User: The target is a ribosomal protein eL8/eL30/eS12/Gadd45 domain-containing protein from Halolactibacillus alkaliphilus. How does this 85-residue minibinder sit on it?

Target: MSNEQKILNLVGLATRARCAVFGEDQILKTIRNKEAKLVLLASDIGANTGKTLTDKSIYYGIPCRTFVEEAQLSQAVGKSRRVAVAITDAGFAKKMLSLLD

Starting design: GSGSSESDEEIEYEILKIIKRIIEEFLISLMENFRELRKNGGSDASRREDEKKAVKLIYFLIELDDLLEKLEEELEEEEKRKEEQ

Co-folded model of the target and the binder:
Amino acid sequence: MSNEQKILNLVGLATRARCAVFGEDQILKTIRNKEAKLVLLASDIGANTGKTLTDKSIYYGIPCRTFVEEAQLSQAVGKSRRVAVAITDAGFAKKMLSLLD
Amino acid sequence: GSGSSESDEEIEYEILKIIKRIIEEFLISLMENFRELRKNGGSDASRREDEKKAVKLIYFLIELDDLLEKLEEELEEEEKRKEEQ
């Protein structure tokens, strides 16, 4: 199993554990209040949304990484049109970062 | 079943999948219960110590889940090699 698929499985688990936040506005809120511990971006995220999330993550000191396409991210969480996710649990974030870096 | 070693390994693989699912359900429940305790509890030193223990347990269960996934992969690969001759 690739690291990308392992991360997707962890995103699915984090979502079931209610440690994943979706939607640009909701993700921005978790960045500002420091609840976000990791922001993951789909590789095909729109340029404006991707820049907004990246810039705000950097400003508030939140790790931000790009990995898989939207289709794979959406499938991992059983939804559609998911281009980004904020992970709000430090344990999940730490494990995902170890697989990304 | 047919009574072959293939059948025994399929049973082992299925058992690991069940165990992994149980661990994941426990992790989800633990995080939910911990979240409720944060909402309702006071803020004394005993609670901060319990929170640290809960965070360590959550991290441990995430690593255990990853280990179980690797074991499932090893058994699946071993079964395929035996079938390929």

Expert: All structures and binding effects here are computed, not measured. On the binder's first helix, E24, L27 and I28 gather around target L13, with E24 also forming a salt bridge to target R16. Binder M31 lies against target C19, D89 and F92, while binder E32 and R35 meet target R18. The second helix covers target G91, F92 and K95 and reaches M1 and N9.

User: The first trial is I to Q at position 28, which touches target L13, R16 and A17. What happens?

Expert: Predicted affinity decreases sharply, and no reliable bound arrangement emerges. A polar amide probably suits this largely nonpolar patch poorly.

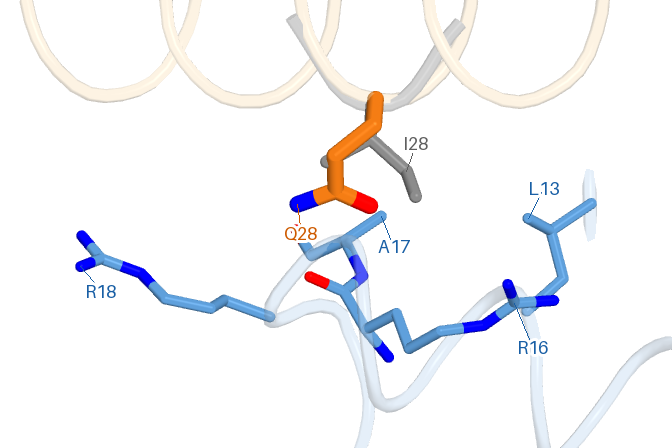
I to Q at position 28, with the old side chain gray, the new one orange, and target L13, R16, A17 and R18 blue. In every panel, a dashed line is a polar contact in that particular model; the text goes by what most predictions agree on, which may be fewer bonds.

User: What about E to Q at position 51, a second-helix site without lasting target contact?

Expert: The modelled interaction gets stronger, making this the working design. Q51 makes no lasting contact either, and binder E32 loses its salt bridge to target R18, so the contacts do not explain the gain.

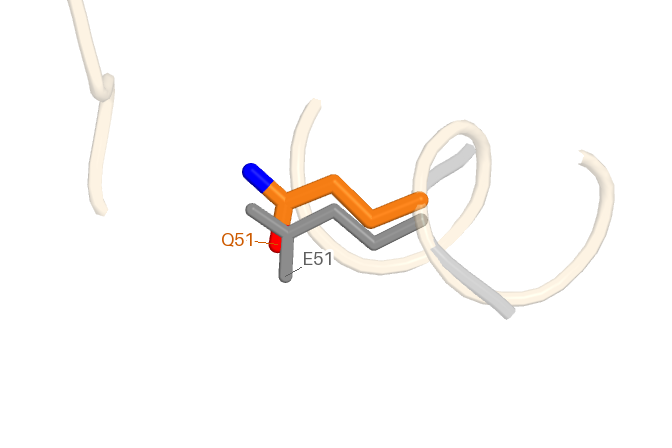
E to Q at position 51, with no target residue nearby.

User: Binder E24 touches target L13 and pairs with R16. How does E to M at position 24 fare?

Expert: The modelled interaction gets much weaker, leaving the binder's placement uncertain. Methionine offers packing but no charge, which suggests the salt bridge matters.

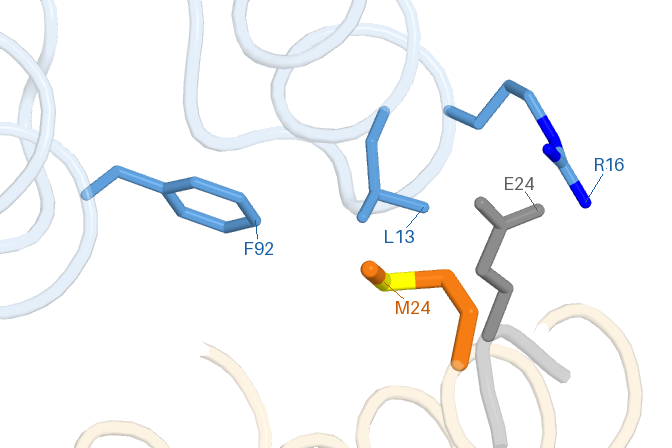
E to M at position 24, beside target L13, R16 and F92.

User: Next come Y to N at position 59, E to H at position 69 and E to A at position 77. Y59 touches target G91, E69 touches target M1, and E77 has no regular partner.

Expert: Predicted affinity increases, and all three are carried forward. N59 hydrogen-bonds to target K95, and H69 stays against target M1. The binder shifts: its I58 meets target F92 and K95 and its E32 regains target R18, while its M31 and I62 leave F92. This reseating may help, but no single replacement can be credited.

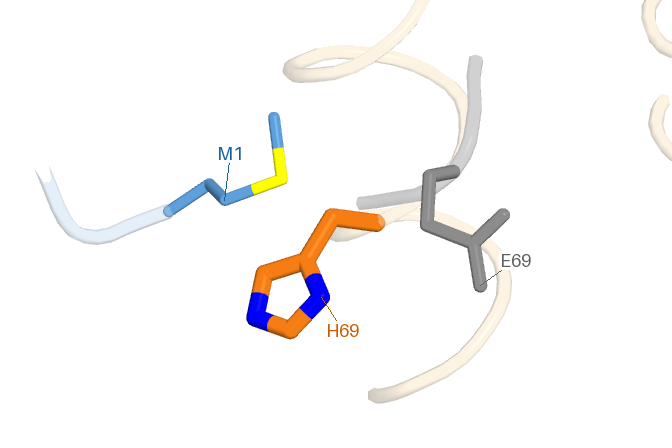
E to H at position 69, beside target M1.

User: What about E to F at position 24, E to D at position 25, L to W at position 27 and E to Y at position 32? E24 and L27 touch target L13, E24 and E25 pair with target R16, and E32 pairs with target R18.

Expert: Predicted affinity decreases greatly, with no dependable complex. Lost charge pairs and crowding by three aromatic rings are both plausible causes.

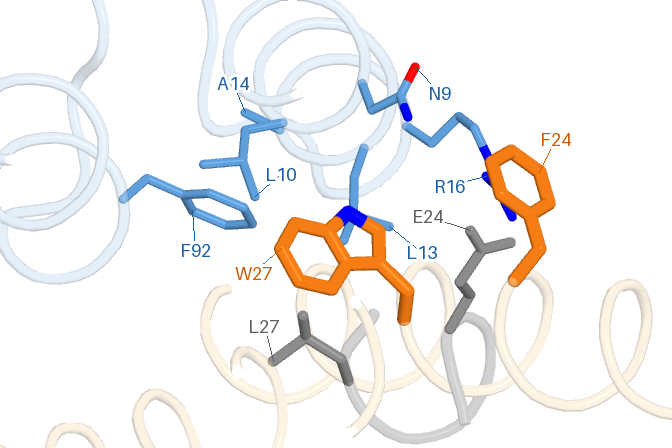
L to W at position 27 and E to F at position 24, near target L13, R16 and F92.

User: Another trial combines E to D at position 24, I to T at position 58 and I to F at position 62. On the target, E24 meets L13 and R16, I58 covers G91, F92 and K95, and I62 touches K6, L10 and K95.

Expert: The modelled interaction gets far weaker, and the binder cannot be placed with confidence. A shorter acid, a more polar threonine or a bulky ring could each disturb the fit.

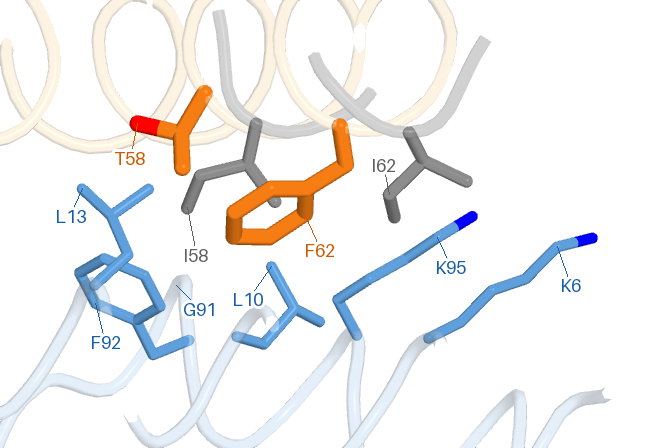
I to F at position 62 and I to T at position 58, near target K6, L10, F92 and K95.

User: And E to Q at position 25, M to R at position 31 and E to D at position 32? The glutamates pair with target R16 and R18 respectively, and M31 touches target A17 and D89.

Expert: There is a large decrease in predicted affinity. The binder sits differently, its R31 hydrogen-bonding to target N9, touching G12 and L13, and making a backbone hydrogen bond with R16. Both salt bridges vanish, and the new contacts apparently fail to compensate.

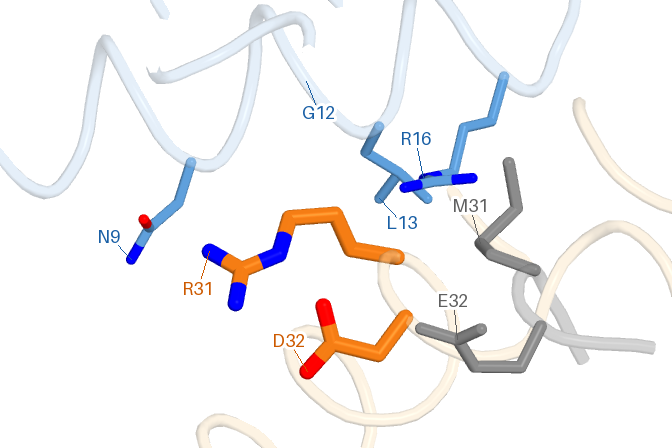
M to R at position 31 and E to D at position 32, with target N9, G12, L13 and R16.

User: Binder I23 has no persistent target contact. What does I to T at position 23 do?

Expert: The modelled interaction gets much weaker, with no trustworthy placement. Target contacts do not explain this; isoleucine may support the binder's own fold.

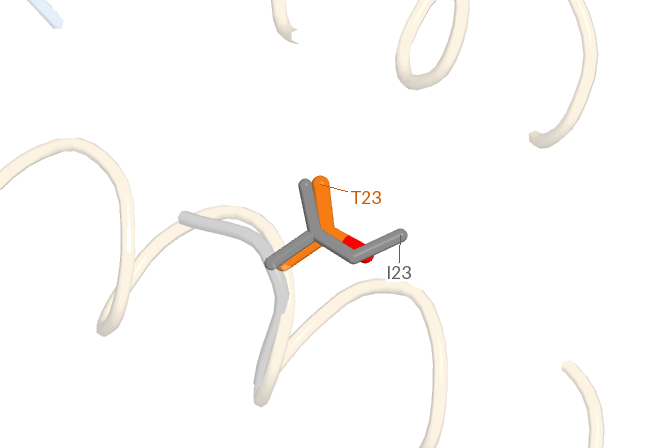
I to T at position 23, with no target residue nearby.

User: Binder D65 touches target M1 and hydrogen-bonds to N9. How about D to M at position 65?

Expert: Predicted affinity decreases steeply, and the binding geometry becomes uncertain. Methionine probably cannot replace that hydrogen bond.

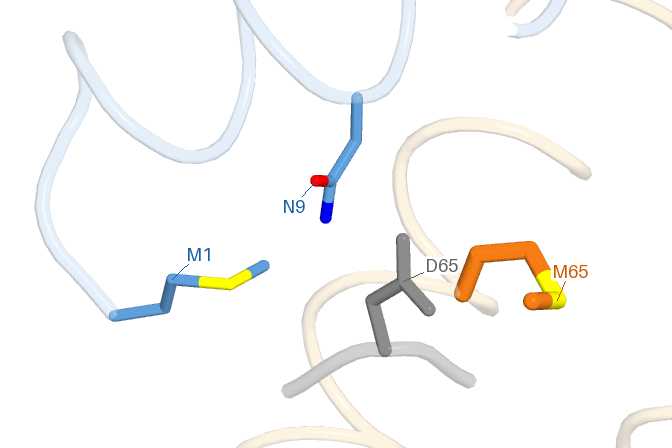
D to M at position 65, beside target M1 and N9.

User: Consider I to D at position 28, R to W at position 35, N to W at position 59 and H to L at position 69. On the target, I28 covers L13, R16 and A17, R35 hydrogen-bonds to the backbone of A17 and R18, N59 bonds to K95, and H69 touches M1.

Expert: The modelled interaction gets far weaker, yielding no convincing complex. A charge in the nonpolar patch and disrupted hydrogen bonds are likely contributors, though their effects cannot be separated.

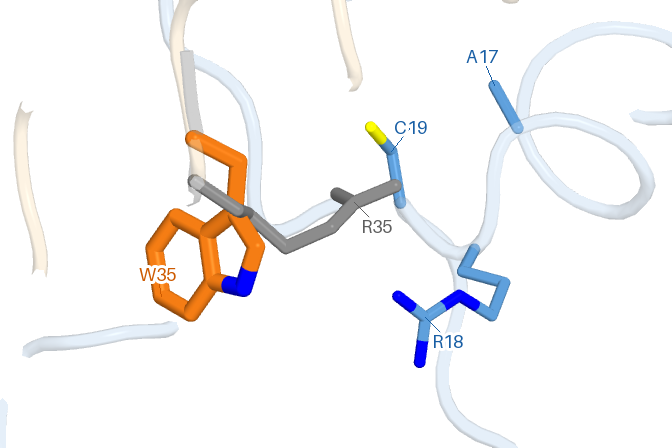
R to W at position 35, beside target A17, R18 and C19.

User: What follows from M to A at position 31, where methionine rests on target A17 and D89?

Expert: Predicted affinity decreases sharply. A31 touches target R16 and A17, and the binder slides, bringing its F34 onto target A17, C19 and D89 but pulling its E24 and I28 off target L13. Methionine's length may keep the helix seated.

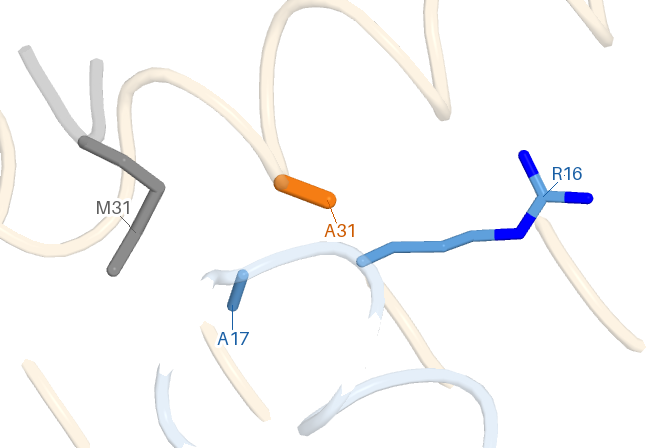
M to A at position 31, beside target R16 and A17.

User: And I to Y at position 62, which lies against target K6, L10 and K95?

Expert: The modelled interaction gets much weaker. Y62 hydrogen-bonds to target K6 and touches K6, K95 and L99, but loses L10. The ring may be too large to settle against that leucine.

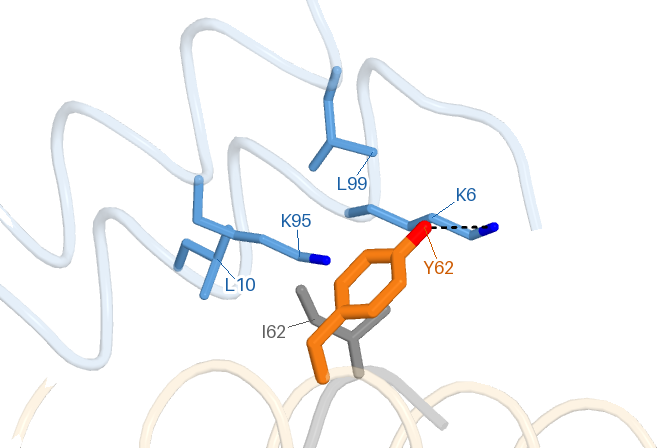
I to Y at position 62, among target K6, L10, K95 and L99.

User: Binder D50 lacks a stable target partner. What does D to Y at position 50 bring?

Expert: Predicted affinity increases, and Y50 joins the working design. It hydrogen-bonds to target D89, while binder M31 trades target A17 for F92 and binder L27 loosens from target L13. Tyrosine probably helps by reaching an acid that aspartate would tend to repel.

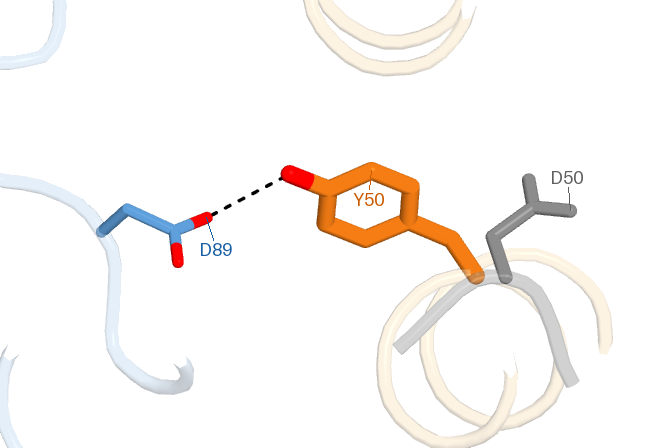
D to Y at position 50, beside target D89.

User: Next are A to L at position 54, I to L at position 58 and L to A at position 61. A54 has no lasting contact, I58 covers target G91, F92 and K95, and L61 grazes target L13.

Expert: Predicted affinity is about unchanged, so the working design stays. L54 covers target G91 and F92, L58 keeps only F92, and A61 has no partner. Binder L27 and M31 add packing, so gains may offset losses.

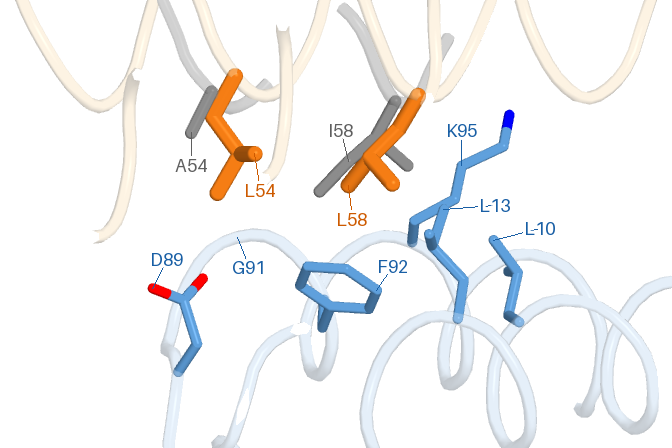
I to L at position 58 and A to L at position 54, near target G91, F92 and K95.

User: What about E to D at position 24, L to E at position 27, I to L at position 28 and D to E at position 65? E24 and I28 engage target L13 and R16, I28 also meets target A17, L27 brushes target L13 and F92, and D65 meets target M1 and N9.

Expert: The modelled interaction gets weaker. The binder adopts another orientation, in which none of the new residues holds a target contact. Altered side-chain shapes or the added charge near target L13 could be responsible.

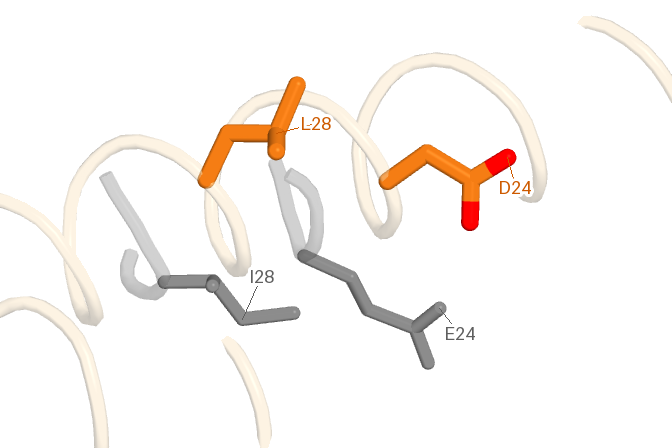
I to L at position 28 and E to D at position 24, with no target residue nearby.

User: Binder D66 forms a salt bridge with target K6. How does D to Q at position 66 fare?

Expert: The modelled interaction holds roughly steady, and the replacement is not kept. Q66 rests against target K6, suggesting the charge pair is dispensable.

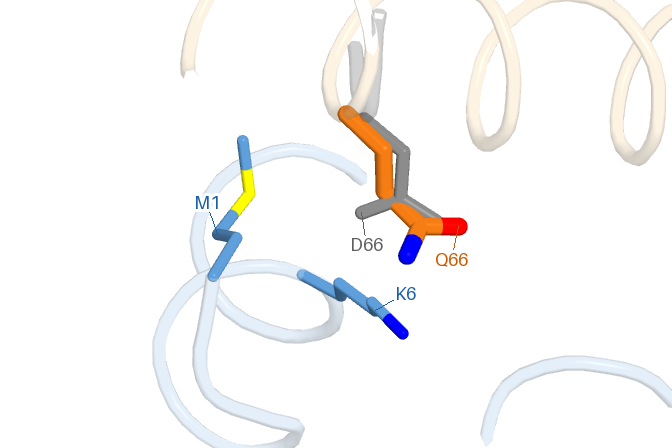
D to Q at position 66, beside target M1 and K6.

User: With Y50 present, what does D to M at position 65 do? D65 still meets target M1 and N9.

Expert: Predicted affinity again decreases greatly, without a reliable bound structure. This reinforces the likely value of the hydrogen bond to target N9.

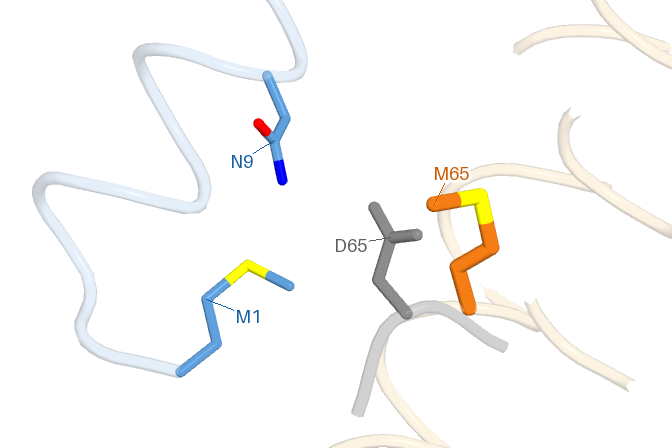
D to M at position 65, with target M1 and N9.

User: Take I to A at position 22, M to A at position 31 and D to Q at position 66. I22 has no regular partner, M31 touches target F92, and D66 pairs with target K6.

Expert: Predicted affinity decreases. A22 stays out of contact, A31 only skims target A17 and C19, and Q66 leans on target K6. Some contacts form elsewhere, but binder I58 leaves target G91. Shortening M31 is the likeliest cause, given its earlier effect alone.

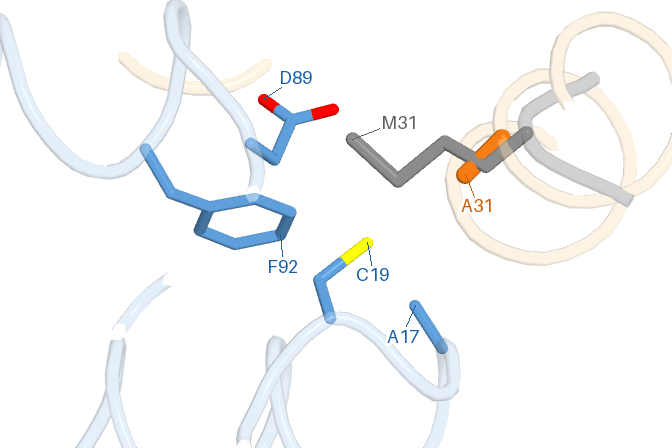
M to A at position 31, near target A17, C19, D89 and F92.

User: And G to S at position 1, N to K at position 40, I to V at position 62 and D to Q at position 66? Binder G1 and N40 lack lasting contacts, I62 touches target K6, L10 and K95, and D66 pairs with target K6.

Expert: The modelled interaction gets stronger, and all four are kept. S1 and K40 stay out of contact, while V62 retains isoleucine's partners. Q66 takes over packing against target M1 from binder D65 and hydrogen-bonds to M1's backbone. The smaller valine may let the helix settle, but no replacement earns the credit alone.

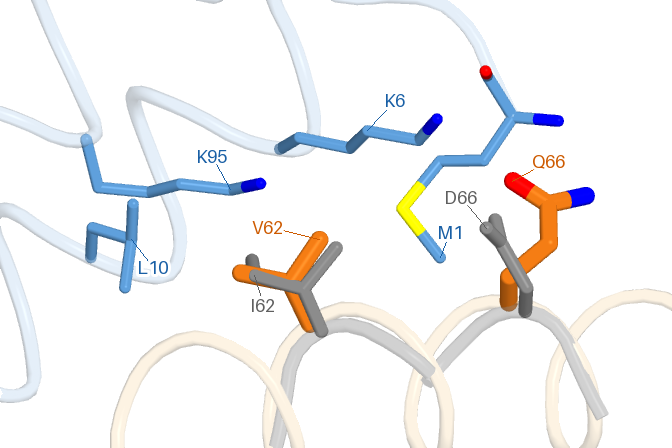
I to V at position 62 and D to Q at position 66, near target M1, K6, L10 and K95.

User: Which design is best overall?

Expert: That one, with predicted affinity far above the start. It carries S1, K40, Y50, Q51, N59, V62, Q66, H69 and A77.

Final design: SSGSSESDEEIEYEILKIIKRIIEEFLISLMENFRELRKKGGSDASRREYQKKAVKLINFLVELDQLLHKLEEELEAEEKRKEEQ

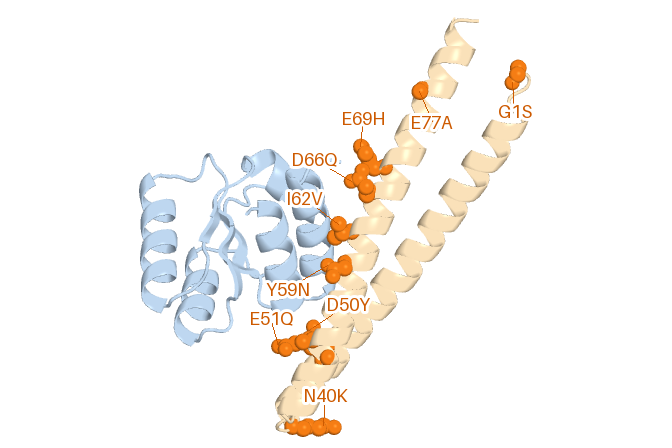
The final complex, with the target pale blue, the binder pale orange and side chains that differ from the start as orange spheres.

User: What does this target want from a binder?

Expert: On the first helix, the predictions favor glutamates at 24 and 25 facing target R16, isoleucine at 28 on target L13 and A17, a long nonpolar side chain at 31 near target F92, and arginine at 35 bonding to the target backbone. On the second, they favor aliphatic residues at 58 and 62 against target F92 and L10, histidine at 69 against target M1, and hydrogen bonds from binder Y50, N59, D65 and Q66 to target D89, K95, N9 and M1 respectively. Support for positions 25, 35, 58, 59 and 69 is less direct, since they change only in combinations.

The predictions argue against removing the acids at 24 or 65, putting polar residues at 28 or even at the noncontacting 23, trimming 31 to alanine, and placing an aromatic ring at 62.